# Minibinder designs against a halobacterial output domain-containing protein from Nocardioides seonyuensis

Target sequence: MTTSNGSAAGVVLRVRLVSGDSIDVTYEDPGAEDDDALVDHVVSTLSGDSGVLRCRHGDRLLVLYARGVAVIEVAPRGAVL

Starting minibinder: SEEEEEGKLYVFDIPLTSKLRAAQSYMLFFLRAAGIREIPILKGDRLRLYIRPRGKSKKELRRIIEAAKRRAEAYHAAEAAQ

The predicted pose of the binder on its target:
Amino acid sequence: MTTSNGSAAGVVLRVRLVSGDSIDVTYEDPGAEDDDALVDHVVSTLSGDSGVLRCRHGDRLLVLYARGVAVIEVAPRGAVL
Amino acid sequence: SEEEEEGKLYVFDIPLTSKLRAAQSYMLFFLRAAGIREIPILKGDRLRLYIRPRGKSKKELRRIIEAAKRRAEAYHAAEAAQ
């Protein structure tokens, strides 16, 4: 029994909102090769015309709007968020 | 359908000192006040800003970023001192 290393092509992001609140989300893209590719996809999506990123908070779908984001923290290698 | 380079972003890597980390939300405020939209990615000690240029040169954007950084740090320091 074998699973993909790298969390099944997903990344955990800590999003600080302009309100001051923070929320941890999971962003997945099965085509991404590593965390840098996942981050590039997040940036490309949030900088696009819609400025909307679909991600997950627990079992819930979360729709994140770029205008509400103050910073996105990507866990460094080995960190736990 | 007008085609602009909406996906083209300039990238700025900013060393994240403890002073800047504490003042970053003010830096966002000052950047937005200057008409700059950025996607800030924090990874480890590196803050990377992805910015749509909207006709501004990279040199001009760097000047705006530095001004916003200085204002943010000064504002935070003054607030913390009260």

All structures and effects described here came from a prediction model, not from measurement, and may not reflect real binding.

## The binder's second strand and second helix

The first design substituted K43F in the binder's second strand, where the lysine formed a salt bridge with the target's D36 and lay against V74. According to the prediction, the variant bound far worse than the starting design, which remained the incumbent. The model could not place it reliably, possibly because phenylalanine offered D36 no countercharge.

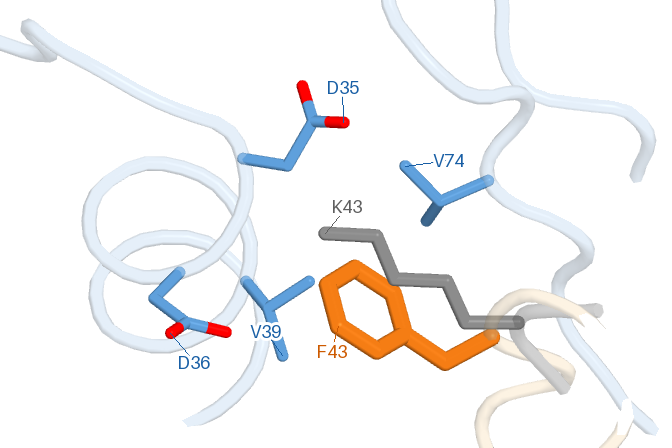
K43F near the target's D35, D36, V39 and V74, with the old side chain gray, the new one orange and target residues blue. Each close-up shows one of several predicted models, with close polar atoms joined by dashes; only those that persist from model to model count as bonds in the text.

The next design combined M27V, at a helix position without lasting target contact, and I41A, whose isoleucine rested on the target's V39, V43 and I72. The pair left a weaker predicted binder and was dropped. A41 only grazed those residues, and the binder shifted, losing its L9, L28 and P40 packing while gaining contacts through I39 and Y50. Alanine probably underfilled the hydrophobic patch, though M27V may have contributed.

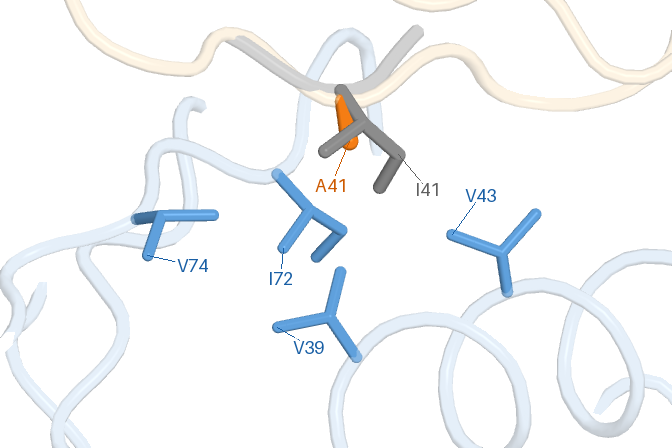
I41A beside the target's V39, V43, I72 and V74.

R32K replaced a second-helix arginine that just brushed the target's V18 and R67. Predicted binding was greatly diminished, and the substitution was discarded. No reliable bound arrangement emerged. The positive charge had been kept, and the arginine's faint contacts did not explain so large a loss.

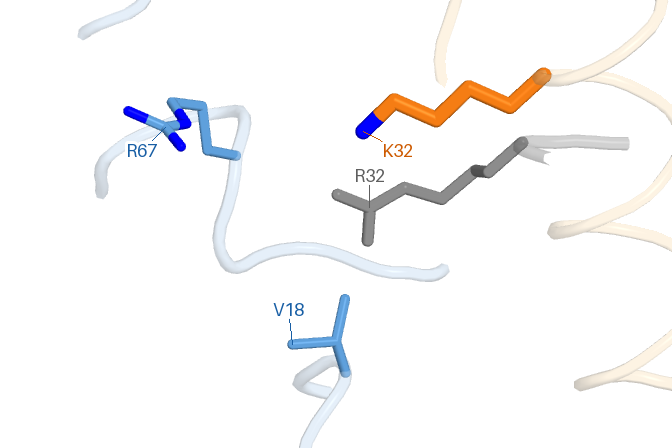
R32K with the target's V18 and R67.

P40A and I41A were then tried together. The binder's P40 sat against the target's V71 and hydrogen-bonded, backbone to backbone, with I72, while I41 covered V39, V43 and I72. With both swapped in, the binder ended up weaker in the model, so the incumbent stayed. A40 kept the proline's contacts and added a backbone bond to A70, and the binder's R46 and R48 gained salt bridges to the target's D36 and D40. A41, however, hardly reached V39 and I72, again suggesting that lost hydrophobic bulk was costly.

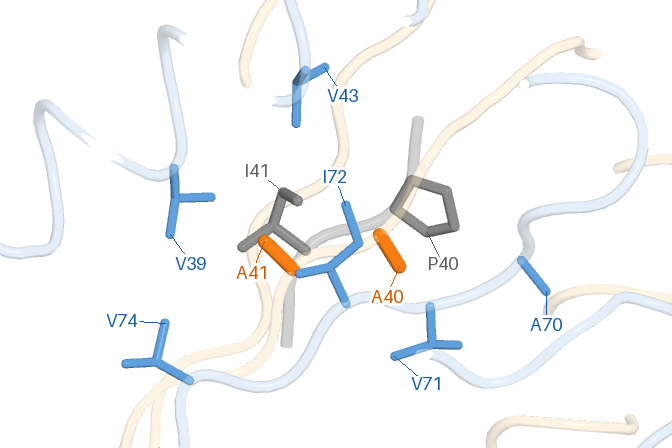
P40A and I41A with the target's V39, V43, A70, V71, I72 and V74.

## Binder positions 42 and 43 and the surrounding surface

S25D changed a second-helix serine that had no regular target partner, and K43R changed the lysine that met the target's D36 and V74. The model suggested that the pair enhanced recognition of the target, and this design became the incumbent. D25 formed a new salt bridge with the target's R16 and R43 retained both of the lysine's contacts, although L28 left the target's A70. The added charge pair was a plausible cause, but neither substitution was tested alone.

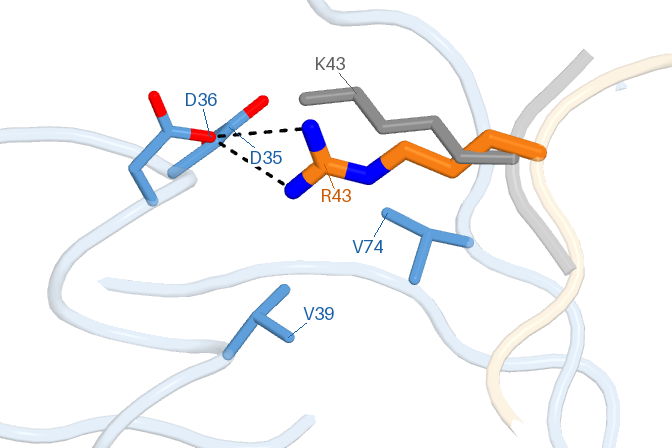
K43R among the target's D35, D36, V39 and V74.

L42I came with Y75R. The binder's L42 paired its backbone with the target's I72 and V74 and leaned on E73, whereas Y75, in the third helix, did not engage the target. According to the prediction, the variant bound better than the incumbent, and both substitutions were carried forward. I42 kept the leucine's contacts and also reached V71, while R75 found no partner. Beta-branched isoleucine suits a strand and may have firmed up the pairing, though an indirect effect of Y75R could not be excluded.

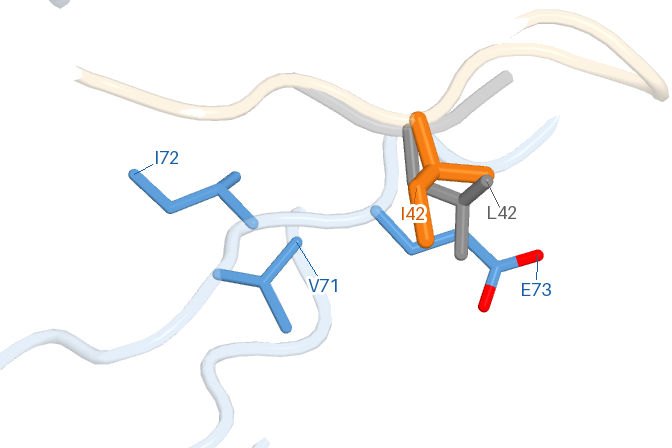
L42I against the target's V71, I72 and E73.

L9F altered a loop leucine resting on the target's S47, and R43F altered the arginine that bridged to D36 and touched V74. Together they left a weaker predicted binder and were not kept. F9 extended to the target's V43, F43 lay against D35 and V74, and the binder's Y50 gained a hydrogen bond to D40. These additions apparently did not make up for the missing salt bridge, in line with K43F.

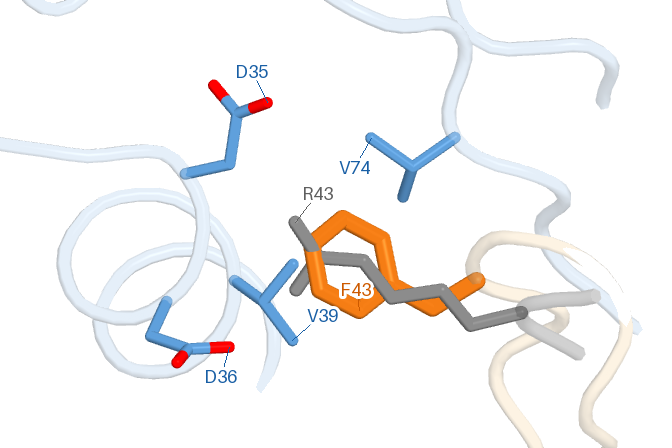
R43F with the target's D35, D36, V39 and V74.

## The second helix and the flanks of the paired strand

L28K and R32H both lay in the binder's second helix. In the incumbent, L28 contacted the target's V71, and R32 now hydrogen-bonded to the backbone of V69 and A70. Predicted binding was roughly preserved, and the incumbent was retained. H32 made no persistent contact, but K28 bonded to the V69 backbone and lay against A70. The lysine may have taken over the arginine's role as a hydrogen-bond donor to this stretch of the target.

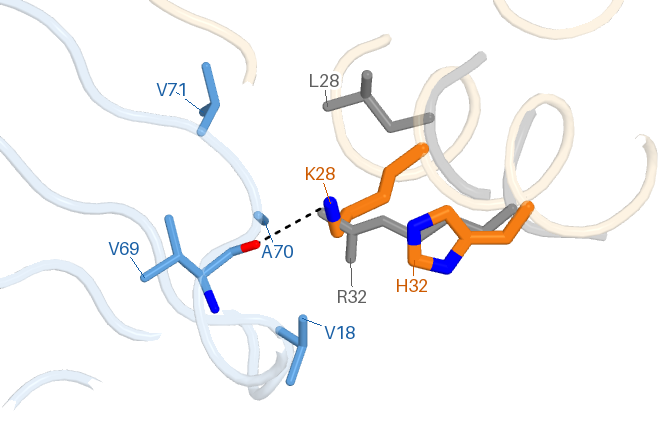
L28K and R32H near the target's V18, V69, A70 and V71.

R21S replaced a binder arginine that skimmed the target's E73, and Y50E replaced a third-strand tyrosine lying on V43. With these swapped in, the binder ended up far weaker in the model, and both were rejected. Its position on the target could not be predicted with confidence. Glutamate would have put a negative charge by hydrophobic V43 and acidic D40, a likely penalty, but the share due to R21S was unknown.

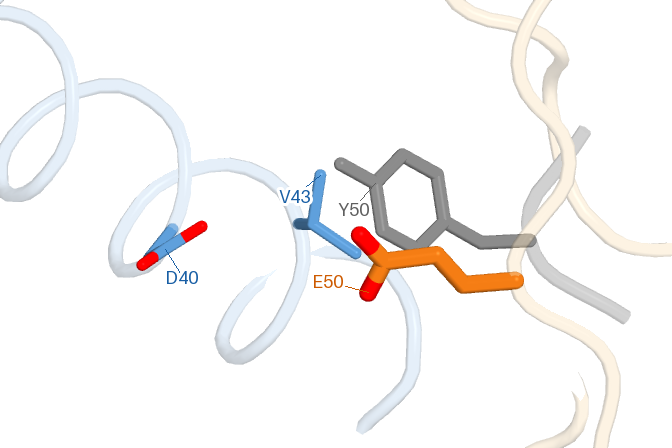
Y50E, overlaid on the earlier design's pose, with the target's D40 and V43.

R37F, at a binder loop position with no sustained target contact, was paired with I41L, whose isoleucine now sat on the target's V43 and I72. The model suggested that the pair severely hindered recognition, and it was set aside. F37 did not engage the target either, and L41 met V39 and V74 in place of the isoleucine's partners. Side-chain shape may therefore have mattered here as well as hydrophobicity, although R37F could also have done harm.

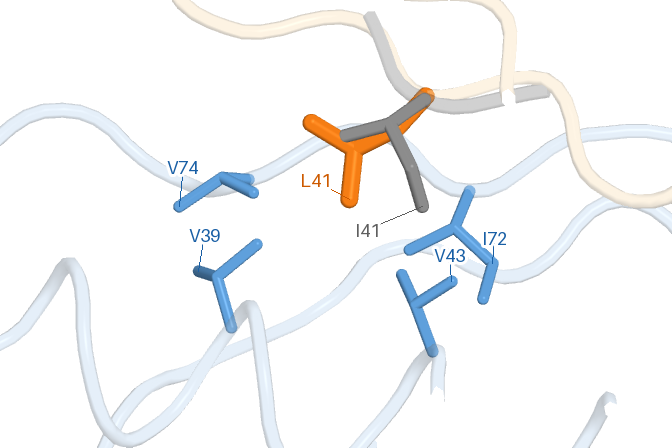
I41L among the target's V39, V43, I72 and V74.

E6D, in the binder's first helix, and R37Q, in the loop, changed residues that had no consistent hold on the target. According to the prediction, the variant bound about as well as the incumbent, which stayed. Neither new side chain picked up a contact, as might be expected for polar exchanges outside the interface.

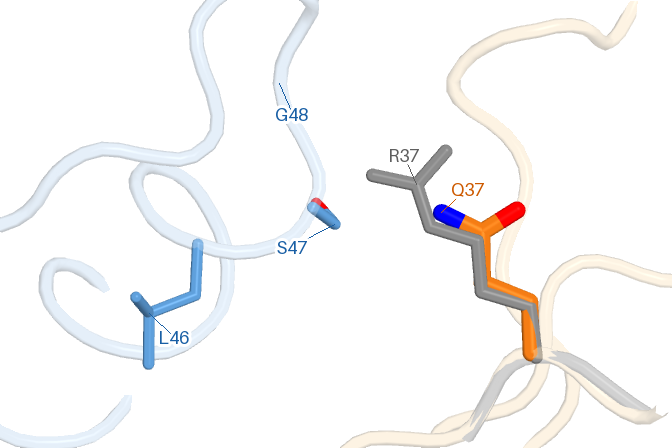
R37Q with the target's L46, S47 and G48.

## Along the paired strand

R32K was tried with R43E. The binder's R32 bonded to the backbone of the target's V69 and A70, and R43 met D36 and V74. The substitutions left a weaker predicted binder and were dropped. K32 merely brushed V18, and E43 still touched V74 but brought its negative charge close to D36. The binder's I41 also lost I72, and I39 moved from V43 and S47 toward A66, V69 and V71. Charge repulsion probably contributed, but R32K had already fared badly alone in the starting design.

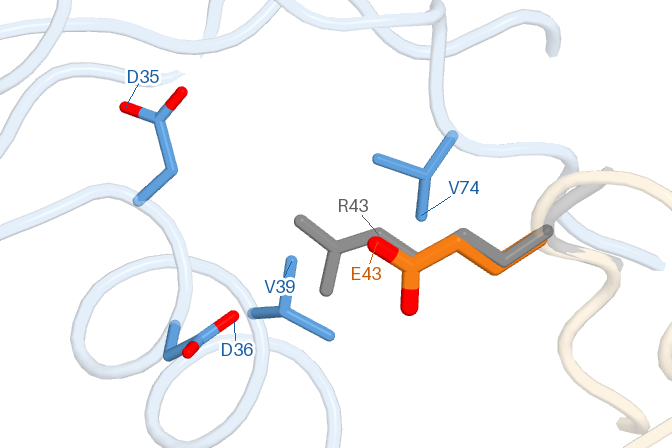
R43E near the target's D35, D36, V39 and V74.

I42N and R43K changed neighboring binder residues. I42 lay against the target's V71 and E73 and paired with the I72 and V74 backbone, while R43 held D36 and V74. Predicted binding was sharply diminished, so the incumbent stood. K43 kept the arginine's contacts, and N42 kept the backbone bonds and E73 but lost V71. Since lysine had served at 43 in the starting design, asparagine, which is polar and less suited to strands, was the likelier cause.

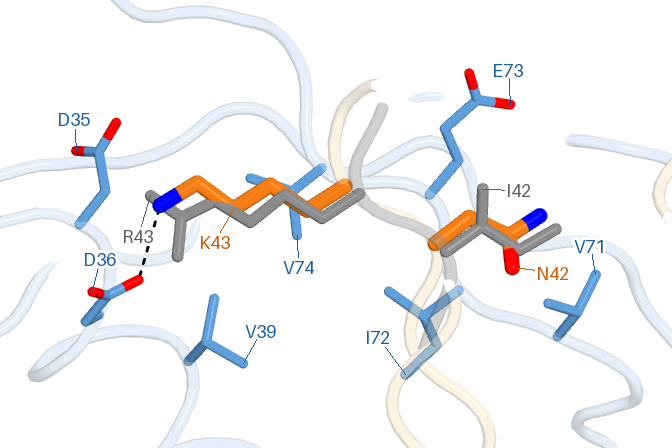
I42N and R43K with the target's D35, D36, V39, V71, I72, E73 and V74.

I39Q was made alone, at a binder isoleucine nestled against the target's V43, L46 and S47. With glutamine swapped in, the binder ended up much weaker in the model, and the substitution was not adopted. Q39 turned to the target's V69 and A70 and hydrogen-bonded to the backbone of A66 and V69, while R32 lost its own bond to V69. The new polar contacts seemed a poor trade for hydrophobic cover on the target's helix.

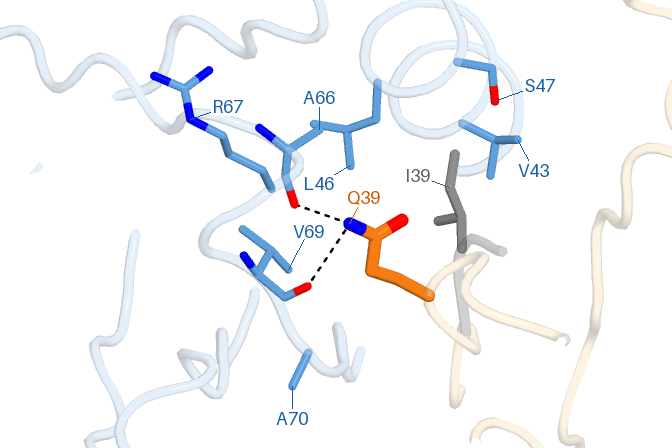
I39Q with the target's V43, L46, S47, A66, R67, V69 and A70.

R21H accompanied P40I. The binder's R21 lightly touched the target's E73, and P40 rested on A70 and V71 with a backbone bond to I72. The model suggested that the pair strongly hindered recognition, and it was discarded. H21 still grazed E73, and I40 kept V71 and the backbone bond but lost A70, which the binder's L28 picked up. These small changes did not account for the size of the drop.

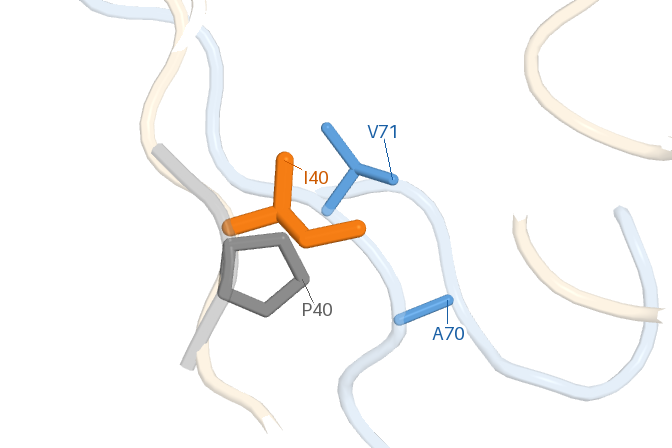
P40I beside the target's A70 and V71.

E38M replaced a glutamate in the binder's second strand that made no stable contact with the target. According to the prediction, the variant bound better, and it became the incumbent. M38 did not engage the target either, but the binder's R32 gained packing against A70. The benefit was presumably indirect, perhaps from removing a charge that had drawn R32 away or from steadying the strand.

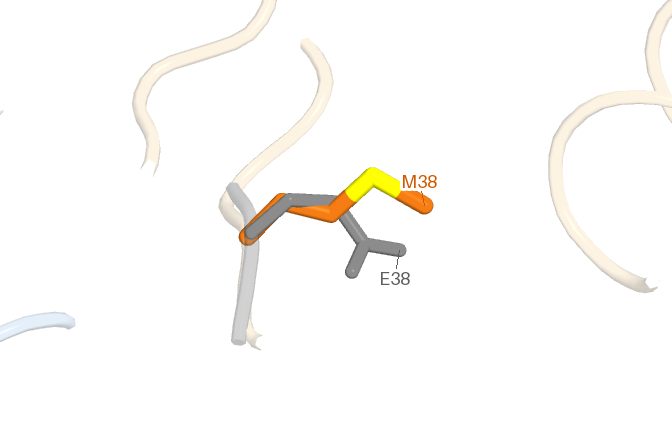
E38M, with no target residue close enough to be drawn.

I42E and R43F replaced the binder isoleucine that lay over the target's V71 and E73 and the arginine that met D36 and V74. They left a far weaker predicted binder and were rejected. E42 kept the backbone pairing but lost V71 and placed like charge beside E73. F43 touched D35, V39 and V74 without a salt bridge, and the binder's L28 also lost V71. Repulsion and the lost charge pair probably both counted.

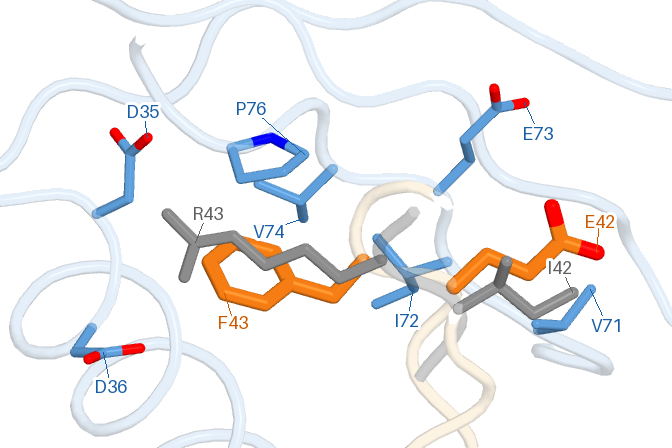
I42E and R43F with the target's D35, D36, V71, I72, E73, V74 and P76.

## The whole interface

The best design carried S25D, E38M, L42I, K43R and Y75R. It was predicted to bind far better than the starting design, with a confidently modelled interface.

Final sequence: SEEEEEGKLYVFDIPLTSKLRAAQDYMLFFLRAAGIRMIPIIRGDRLRLYIRPRGKSKKELRRIIEAAKRRAEARHAAEAAQ

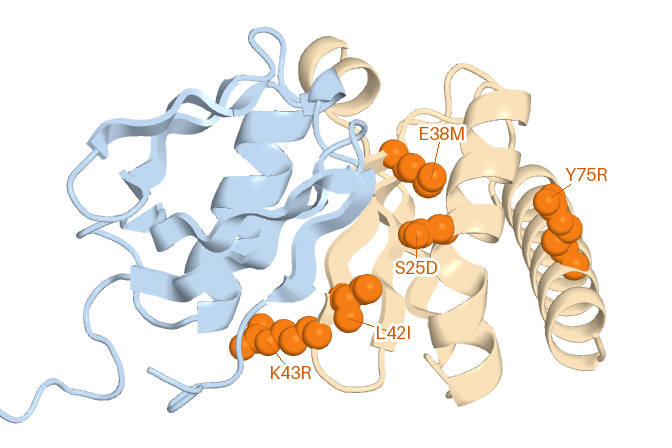
The final complex, with the target pale blue, the binder pale orange and side chains that differ from the start as orange spheres.

The predictions favored a binder strand that paired, through positions 40 and 42, with the backbone of the target's I72 and V74. Along it they favored hydrophobic side chains: isoleucine at 39 toward the target's L46, proline at 40 on A70 and V71, and isoleucine at both 41, on V43 and I72, and 42, over V71 and E73. The binder's Y50 added cover on V43, L28 lay on V71, and L9 and R52 met S47.

Around this core, the favored designs had a positive residue at binder position 43 for the target's D36, an aspartate at 25 for R16, and a hydrogen-bond donor for the backbone near V69, supplied by R32 or, in one comparable design, K28. Methionine was preferred to glutamate at 38 despite making no direct contact.

The predictions argued most directly against glutamine at 39, phenylalanine at 43 and lysine at 32. Designs with alanine or leucine at 41, isoleucine at 40, asparagine at 42, or glutamate at 42, 43 or 50 also fared poorly, though each of those substitutions came with another.